Scientist: What surface does this nanobody cover on its target, the chi subunit of DNA polymerase III from Ectothiorhodospiraceae? These are the sequences.

Target: MAQTPRIDFYVLTTVAAAARELFCCRLTEKAYRQGYRVFILTGDKALTQALDLQLWTFRAGSFVPHATLGQADDEPVVLGEQPPRLAVDLLINLAAHCPNHWQRLSRIAEIVTQQPESLELARERFRCYRNDGAQPTYHRLAPP

Starting nanobody: EVQLVESGGGLVQAGGSLRLSCVASGISKLSAFSAWYRQPPGNERDWVATIIDGFPYRADSVKGRFTVSRDNAKNTLYLQMNSLEPEDTATYYCWDFMYRIWGQGTLVTVSS

Here is the predicted structure of the unmutated complex.
């Protein structure tokens, strides 16, 4: 039986980049509480550093143990600019393109805003997944 | 080879109204995820409104004045623009999530 990842595009109805980062933190916390190993693919060192801090501070009372790639890769949540070599239960893709070797992942979350560049890049990623036989879906979200 | 075709633009006095239309060419249908953007002269393209599964969303700058809607029977996306202001002057573009290209645009000019 061919196995393809479950791929969900979460469409935020705002142009604010900060909403994307906040949703990433909330989704990560939810997945962590459910026992998932989560990788956040940032594609960008500045974004890795920002999210590394934001995971401690985005919500009063939050506790999401995490590390950047190459430090403590055994944490339940890992952030990095390049796709992980280790097995993860959920990859959250904040990078511009489909992750290398995405076909081997179990589950991918994509986060999209109404910024024109965000929508154009998300459309290209959606096509990338679909052209290789996956069936990505999108979900509308109200603003927080 | 789907093309998006915008229409309904033109010159209008401040306070006036226009309705823009967008259709997909051929036998293709617009997806449930479509949007309007605008590009003022000499400026970047800005988000105006999005409709997803029949639920409309609008930028703060156009709330209360613009309404996005979809007629599935006519395969047409609409933008109803009321209480137009000179700042609304722009080329308006249709966008659809399942198709690669922007529409060609329709120019709206609002005079004072």
């Amino acid at each position: 039986m061919a196995q393809t990842p479950r791929i969900d595009f979460y469409v935020l109805t705002t142009v604010a980049a900060a909403a994307r980062e906040l949703f990433c933190c909330r989704l990560t916390e939810k997945a962590y509480r459910q026992g998932y190993r989560v990788f956040i693919l940032t594609g960008d060192k500045a974004l890795t550093q920002a999210l590394d801090l934001q995971l401690w501070t985005f919500r009063a009372g939050s506790f999401v143990p995490h590390a950047t790639l190459g430090q403590a890769d055994d944490e339940p949540v890992v952030l990095g600019e390049q796709p992980p070599r280790l097995a993860v239960d959920l990859l959250i893709n904040l990078a511009a393109h489909c992750p290398n070797h995405w076909q081997r992942l179990s589950r991918i979350a994509e986060i999209v805003t109404q910024q024109p560049e965000s929508l154009e890049l998300a459309r290209e990623r959606f096509r990338c997944y679909r052209n290789d036989g996956a069936q990505p879906t999108y979900h509308r979200l109200a603003p927080p | 080879e789907v093309q998006l075709v915008e229409s309904g633009g033109g010159l209008v006095q401040a306070g006036g109204s226009l309705r823009l239309s967008c259709v997909a060419s051929g036998i293709s249908k617009l997806s449930a995820f479509s949007a309007w953007y605008r590009q003022p002269p000499g400026n970047e393209r800005d988000w105006v409104a999005t409709i997803i599964d029949g639920f409309p969303y609008r930028a703060d700058s156009v709330k209360g004045r613009f309404t996005v809607s979809r007629d599935n029977a006519k395969n047409t996306l609409y933008l109803q623009m009321n209480s137009l202001e000179p700042e609304d002057t722009a080329t308006y573009y249709c966008w659809d999530f399942m198709y690669r290209i922007w529409g060609q645009g329709t120019l709206v000019t609002v005079s004072s």

Colleague: It covers one face of a helix, the neighboring strands and nearby loops. Numbering runs sequentially along each chain, with no antibody scheme. All the structures and outcomes we discuss are computed predictions of the interface, not measurements.

Scientist: The first mutant changes the binder's aspartate 96 to tyrosine and phenylalanine 97 to leucine. How does it fare?

Colleague: It underperforms badly in silico. In CDR3, Phe97 lies against the target's Arg123, Phe126 and Tyr138, while Asp96 only grazes Arg123. The mutant cannot be placed reliably. Losing the ring may matter, but so may the added bulk at 96.

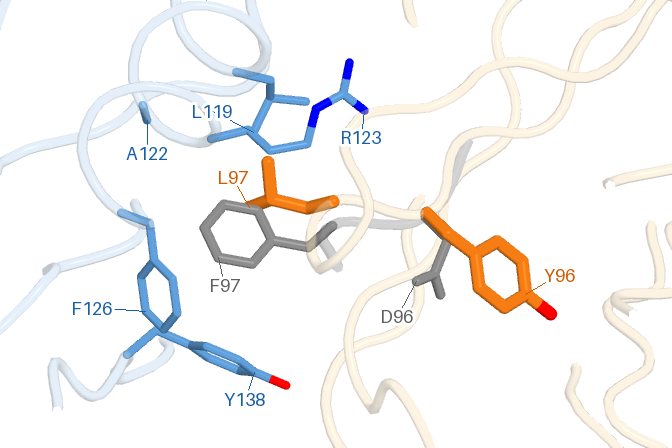
Replacements at 96 and 97, overlaid on the earlier pose near Arg123, Phe126 and Tyr138, with old side chains gray, new ones orange and target residues blue. Each close-up shows one of several predicted models, with close polar atoms joined by dashes; the text counts only contacts that most of the models share.

Scientist: What about tyrosine 57 to tryptophan?

Colleague: That is computed to be strongly unfavorable. This CDR2 tyrosine rests against the target's Thr13 and Arg140. With tryptophan the binding position becomes uncertain, perhaps because the double ring fits that space poorly.

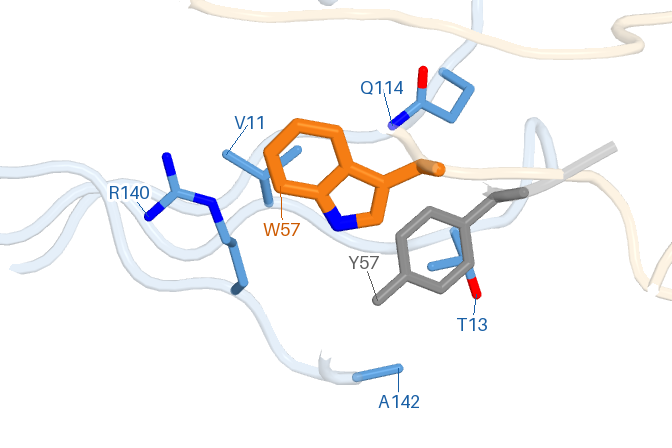
Tyrosine 57 to tryptophan, near the target's Thr13, Gln114 and Arg140.

Scientist: And isoleucine 52 to threonine with tyrosine 57 to asparagine?

Colleague: The pair comes out far behind in the prediction. The binder's Ile52 covers the target's Val11, Tyr138 and Arg140. Both replacements shrink CDR2's nonpolar surface, which could explain why no dependable pose emerges.

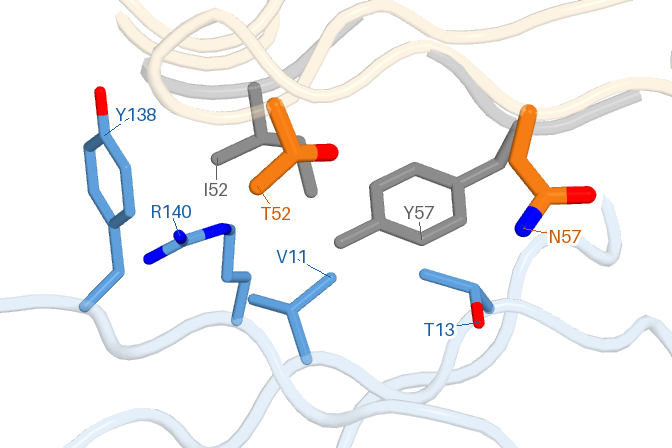
Replacements at 52 and 57, overlaid on the earlier pose beside Val11, Thr13, Tyr138 and Arg140.

Scientist: Suppose we change phenylalanine 97 to arginine.

Colleague: That is predicted to weaken binding greatly. The ring that meets the target's Phe126 and Tyr138 is gone, and the placement is unreliable. A positive charge probably suits neither those aromatics nor the adjacent Arg123.

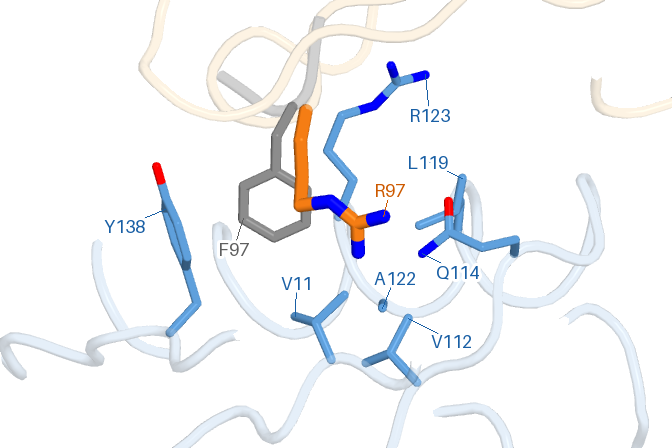
Phenylalanine 97 to arginine, overlaid on the earlier pose near Leu119, Arg123 and Tyr138.

Scientist: How does arginine 100 to glycine do?

Colleague: It outperforms the start in silico and becomes the incumbent. In CDR3, Arg100 presses against the target's Arg127, putting like charges together. Glycine drops that contact but keeps the backbone hydrogen bond to Arg123, and the binder's Phe97 now reaches Ala122. Relief of repulsion is the likely reason.

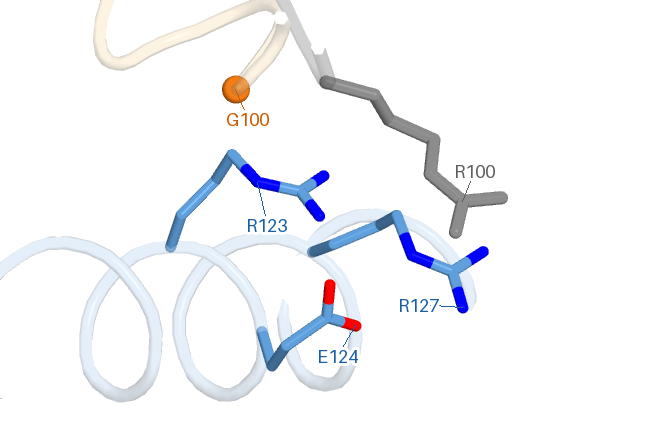
Arginine 100 to glycine, beside the target's Arg123, Glu124 and Arg127.

Scientist: What about tyrosine 57 to phenylalanine with tryptophan 95 to tyrosine?

Colleague: Together they are predicted to boost binding, and both are carried forward. Phe57, lacking the hydroxyl, keeps the target's Thr13 and Arg140 and adds Gln114. In CDR3, Tyr95 meets Leu119 as tryptophan does. The target's Arg123 gains backbone hydrogen bonds from the binder's Phe97 and Met98 but loses the one from Gly100. Phe97 also leaves Tyr138, and the binder's Thr50 sits less snugly against Gln114. Neither replacement can take the credit alone.

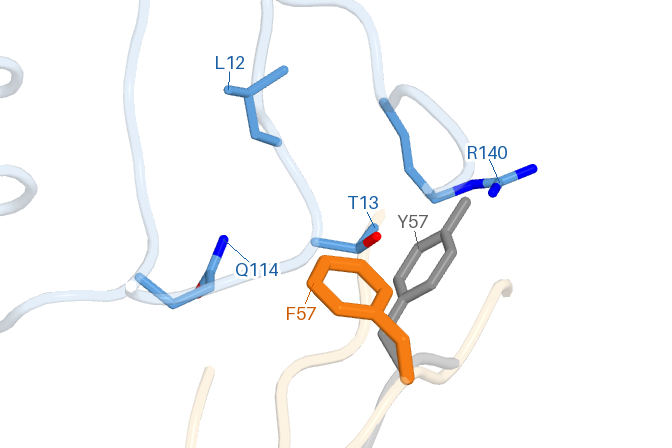
Tyrosine 57 to phenylalanine, near the target's Thr13, Gln114 and Arg140.

Scientist: And phenylalanine 55 to histidine with glycine 100 to threonine?

Colleague: This mutant falls far behind the incumbent in the prediction. Phe55 in CDR2 leans on the target's Arg140, and Gly100 just brushes Arg123. No trustworthy pose remains. Histidine may partner arginine less well, or threonine may constrain the loop.

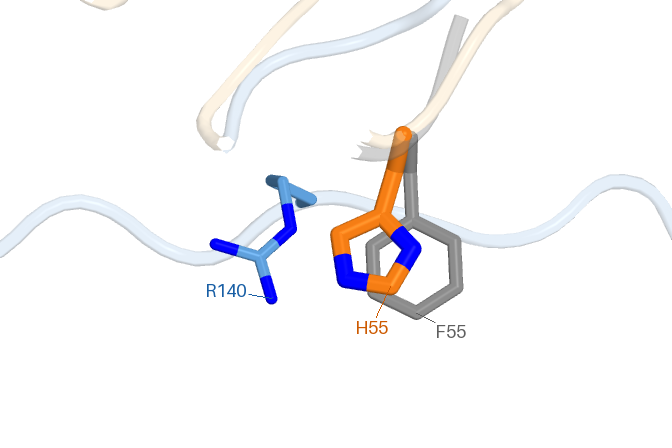
Phenylalanine 55 to histidine, beside the target's Arg140.

Scientist: Take phenylalanine 33 to valine with tyrosine 95 to glutamine.

Colleague: The combination is computed to be highly unfavorable. Phe33 in CDR1 spans the target's Val11, Leu119 and Tyr138, and Tyr95 also touches Leu119. Removing both rings presumably exposes this hydrophobic patch, and the binder has no clear placement.

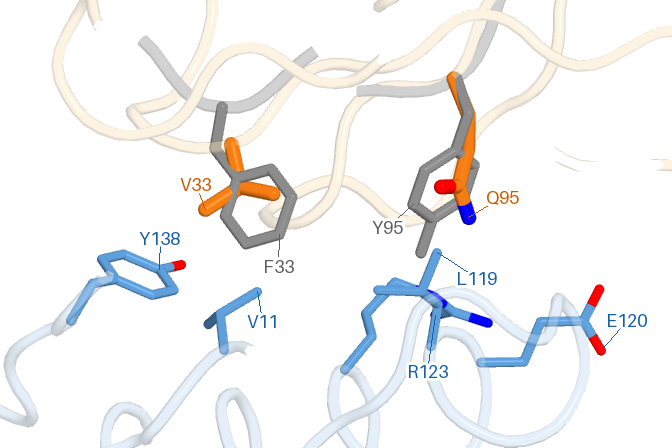
Replacements at 33 and 95, near the target's Val11, Leu119 and Tyr138.

Scientist: What does serine 34 to glutamine do?

Colleague: It is predicted to diminish binding. Neither residue at this CDR1 position contacts the target consistently, so the effect seems indirect. The binder's Asp53 gains a salt bridge to the target's Arg140, while Phe57 loses Gln114. A new salt bridge does not guarantee a better design.

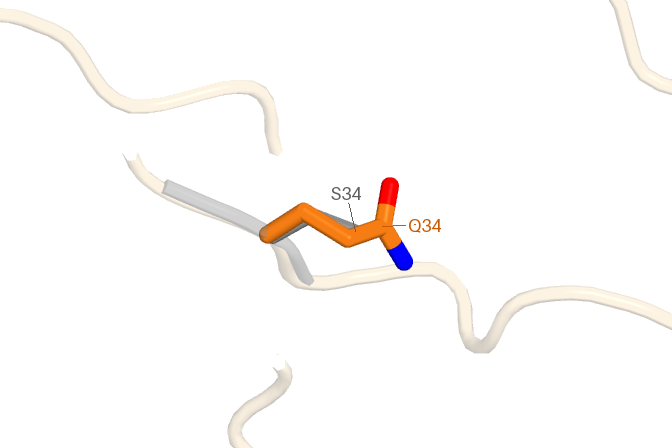
Serine 34 to glutamine, with no target residue close enough to be drawn.

Scientist: How about glycine 54 to aspartate with tyrosine 95 back to tryptophan?

Colleague: That underperforms by a wide margin in silico. Position 54 in CDR2 makes no lasting target contact either way, and Trp95 still meets the target's Leu119, so the contacts don't explain it. Since earlier designs accommodate Trp95, I suspect the loop needs glycine's flexibility, but that replacement isn't isolated.

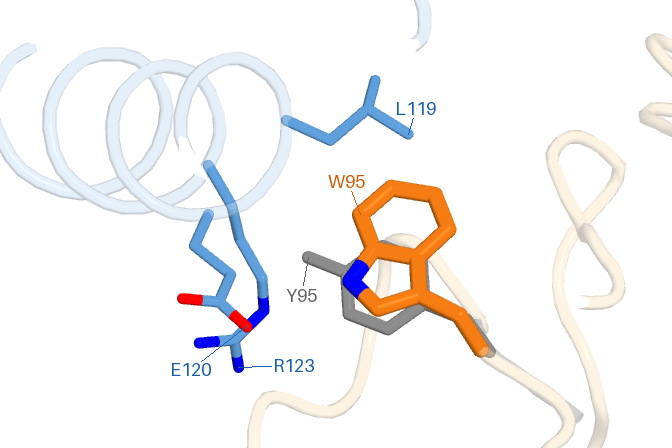
Tyrosine 95 to tryptophan, near the target's Leu119, Glu120 and Arg123.

Scientist: And serine 31 to asparagine?

Colleague: It comes out behind in the prediction. Ser31 in CDR1 has no regular target contact, and asparagine only skims the target's Tyr138. That leaves the decline unexplained.

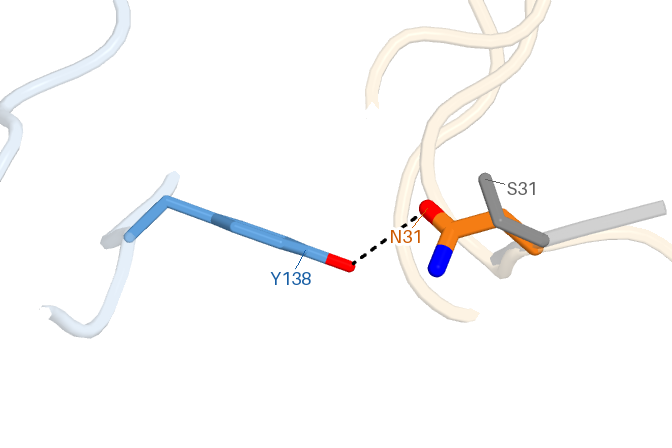
Serine 31 to asparagine, near the target's Tyr138.

Scientist: What of phenylalanine 57 to glutamine with phenylalanine 97 to tyrosine?

Colleague: Binding is predicted to weaken sharply. In the incumbent, Phe97 nestles among the target's Leu119, Ala122, Arg123 and Phe126, where a hydroxyl might be hard to accommodate. Glutamine meanwhile removes the ring against Thr13, Gln114 and Arg140. The pose becomes uncertain, and either change could be responsible.

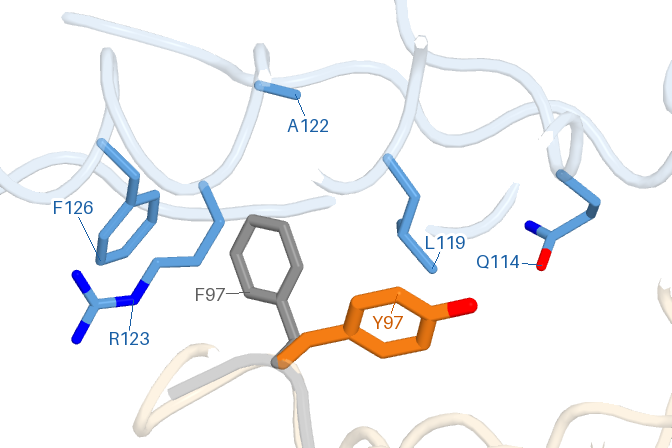
Phenylalanine 97 to tyrosine, overlaid on the earlier pose among Leu119, Ala122, Arg123 and Phe126.

Scientist: How does tyrosine 95 to asparagine compare?

Colleague: It is computed to be unfavorable. Tyrosine lies firmly against the target's Leu119, which the short, polar asparagine hardly reaches. That suggests this position needs a broad side chain to cover the leucine.

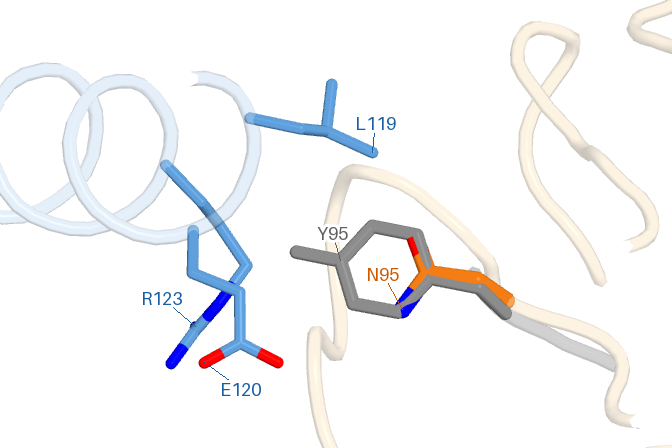
Tyrosine 95 to asparagine, near the target's Leu119, Glu120 and Arg123.

Scientist: And alanine 32 to glycine with phenylalanine 33 to tryptophan?

Colleague: This mutant comes out ahead in the prediction and takes over as the incumbent. Trp33 retains the target's Val11, Leu119 and Tyr138 and extends to Val112. Gly32, like alanine, only glances off Tyr138. Fuller coverage of the hydrophobic patch is a plausible cause, though glycine may contribute too.

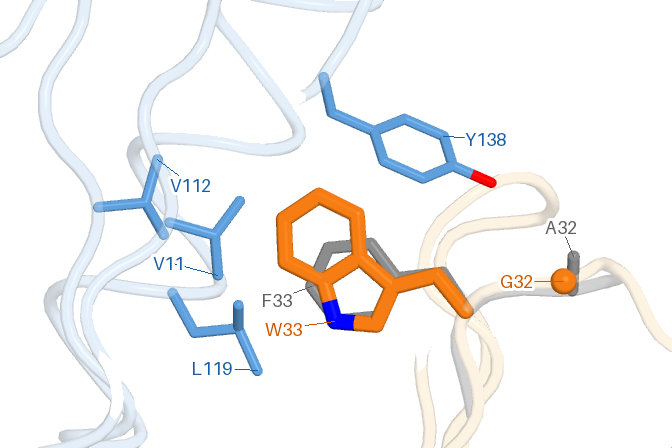
Replacements at 32 and 33, near the target's Val11, Val112, Leu119 and Tyr138.

Scientist: What about glycine 32 to isoleucine with aspartate 53 to lysine?

Colleague: In silico, it underperforms severely. Both positions go from grazing the target's Tyr138 to lying against it, and contact with the target's Glu120 passes from the binder's Trp102 to Tyr95. The added bulk may shift the binder, or lysine may sit poorly near the target's Arg140.

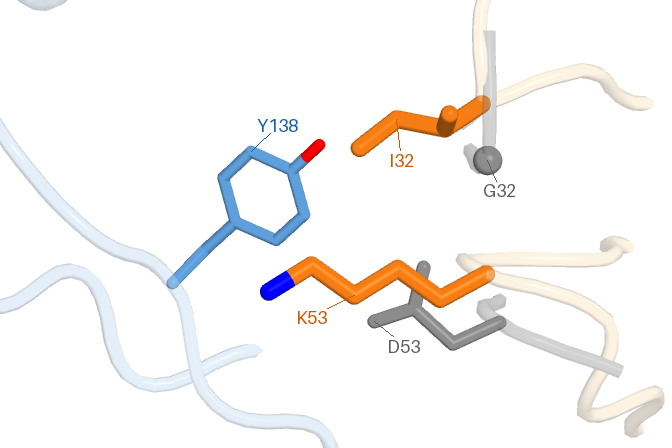
Replacements at 32 and 53, beside the target's Tyr138.

Scientist: Consider threonine 50 to isoleucine with phenylalanine 57 to lysine.

Colleague: These are predicted to diminish binding drastically. In the incumbent, Thr50 in CDR2 hydrogen-bonds to the target's Gln114, and Phe57 adjoins it. The mutant adopts a different pose, with Ile50 against the target's Trp56 and Thr57, and Lys57 against its Leu53. Isoleucine cannot make that side-chain bond, and lysine would bring positive charge toward Arg140, so either might disfavor the original site.

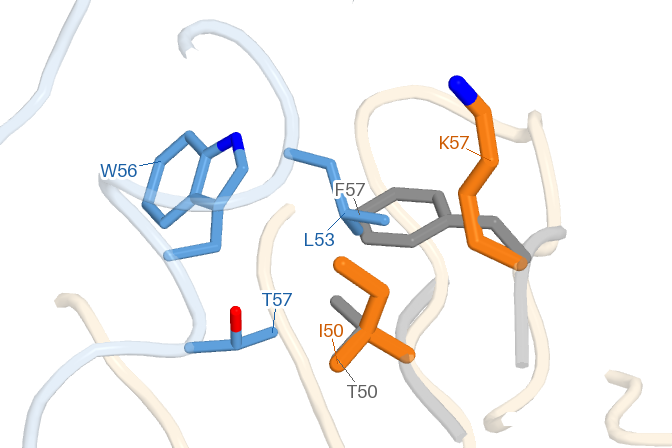
Replacements at 50 and 57, with the old binder overlaid on the new pose by the target's Leu53, Trp56 and Thr57.

Scientist: And phenylalanine 57 to leucine with tyrosine 99 to glutamate?

Colleague: The prediction puts this one behind the incumbent. Leu57 holds on to the target's Thr13 and Arg140 but loses Gln114. In CDR3, Glu99 preserves the backbone hydrogen bond to Arg123. The lost contact may account for the decline, though glutamate could share in it.

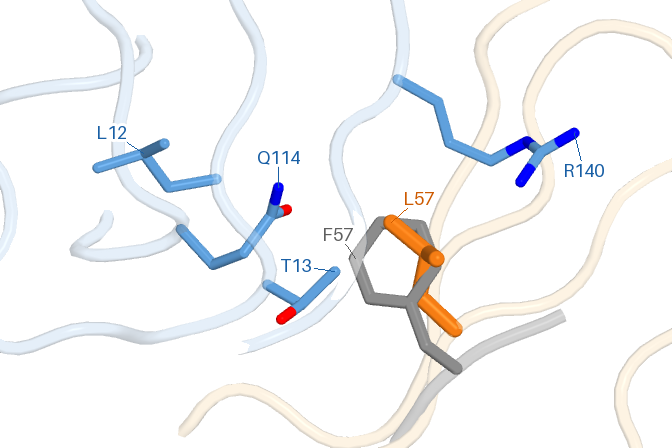
Phenylalanine 57 to leucine, near the target's Thr13, Gln114 and Arg140.

Scientist: Which design is best overall?

Colleague: The one combining alanine 32 to glycine, phenylalanine 33 to tryptophan, tyrosine 57 to phenylalanine, tryptophan 95 to tyrosine and arginine 100 to glycine. It far outperforms the start in silico, and its interface is predicted with confidence.

Final nanobody: EVQLVESGGGLVQAGGSLRLSCVASGISKLSGWSAWYRQPPGNERDWVATIIDGFPFRADSVKGRFTVSRDNAKNTLYLQMNSLEPEDTATYYCYDFMYGIWGQGTLVTVSS

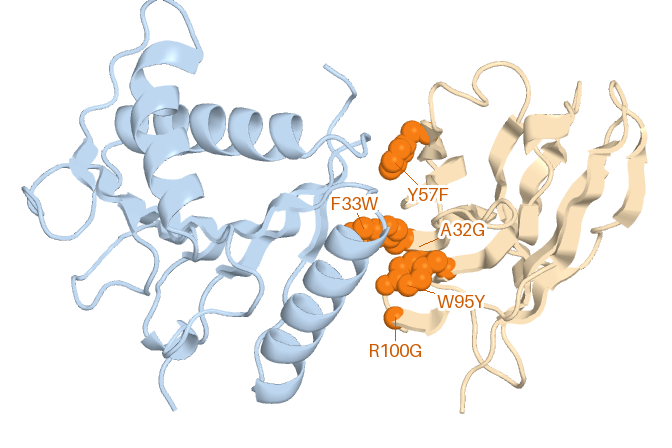
The final complex, with the target pale blue, the binder pale orange and side chains that differ from the start as orange spheres.

Scientist: So what does this target want from a binder?

Colleague: The predictions favor aromatic cover for its hydrophobic patch: tryptophan at binder position 33 over Val11, Val112, Leu119 and Tyr138, tyrosine at 95 against Leu119, and phenylalanine at 97 against the helix. Around the target's Arg140 they favor the nonpolar Ile52, Phe55 and Phe57, although the evidence for 52 and 55 comes only from paired replacements.

The favored design also keeps hydrogen bonds from its Thr50 to the target's Gln114, from Tyr37 to that residue's backbone, from Trp102 to Glu120, and from the backbone of residues 97 to 99 to Arg123. Its framework Trp47 covers the target's Thr13, Val15 and Gln114. Glycine is the preferred residue among those tried at binder positions 32, 54 and 100, and serine at 31 and 34.

The predictions argue against positive charge facing the target's Arg123 and Arg127, and against trading the binder's contacting rings for small or polar side chains. Extra size appears useful only where there is room: tryptophan belongs to the favored design at 33 but is computed to be strongly unfavorable at 57.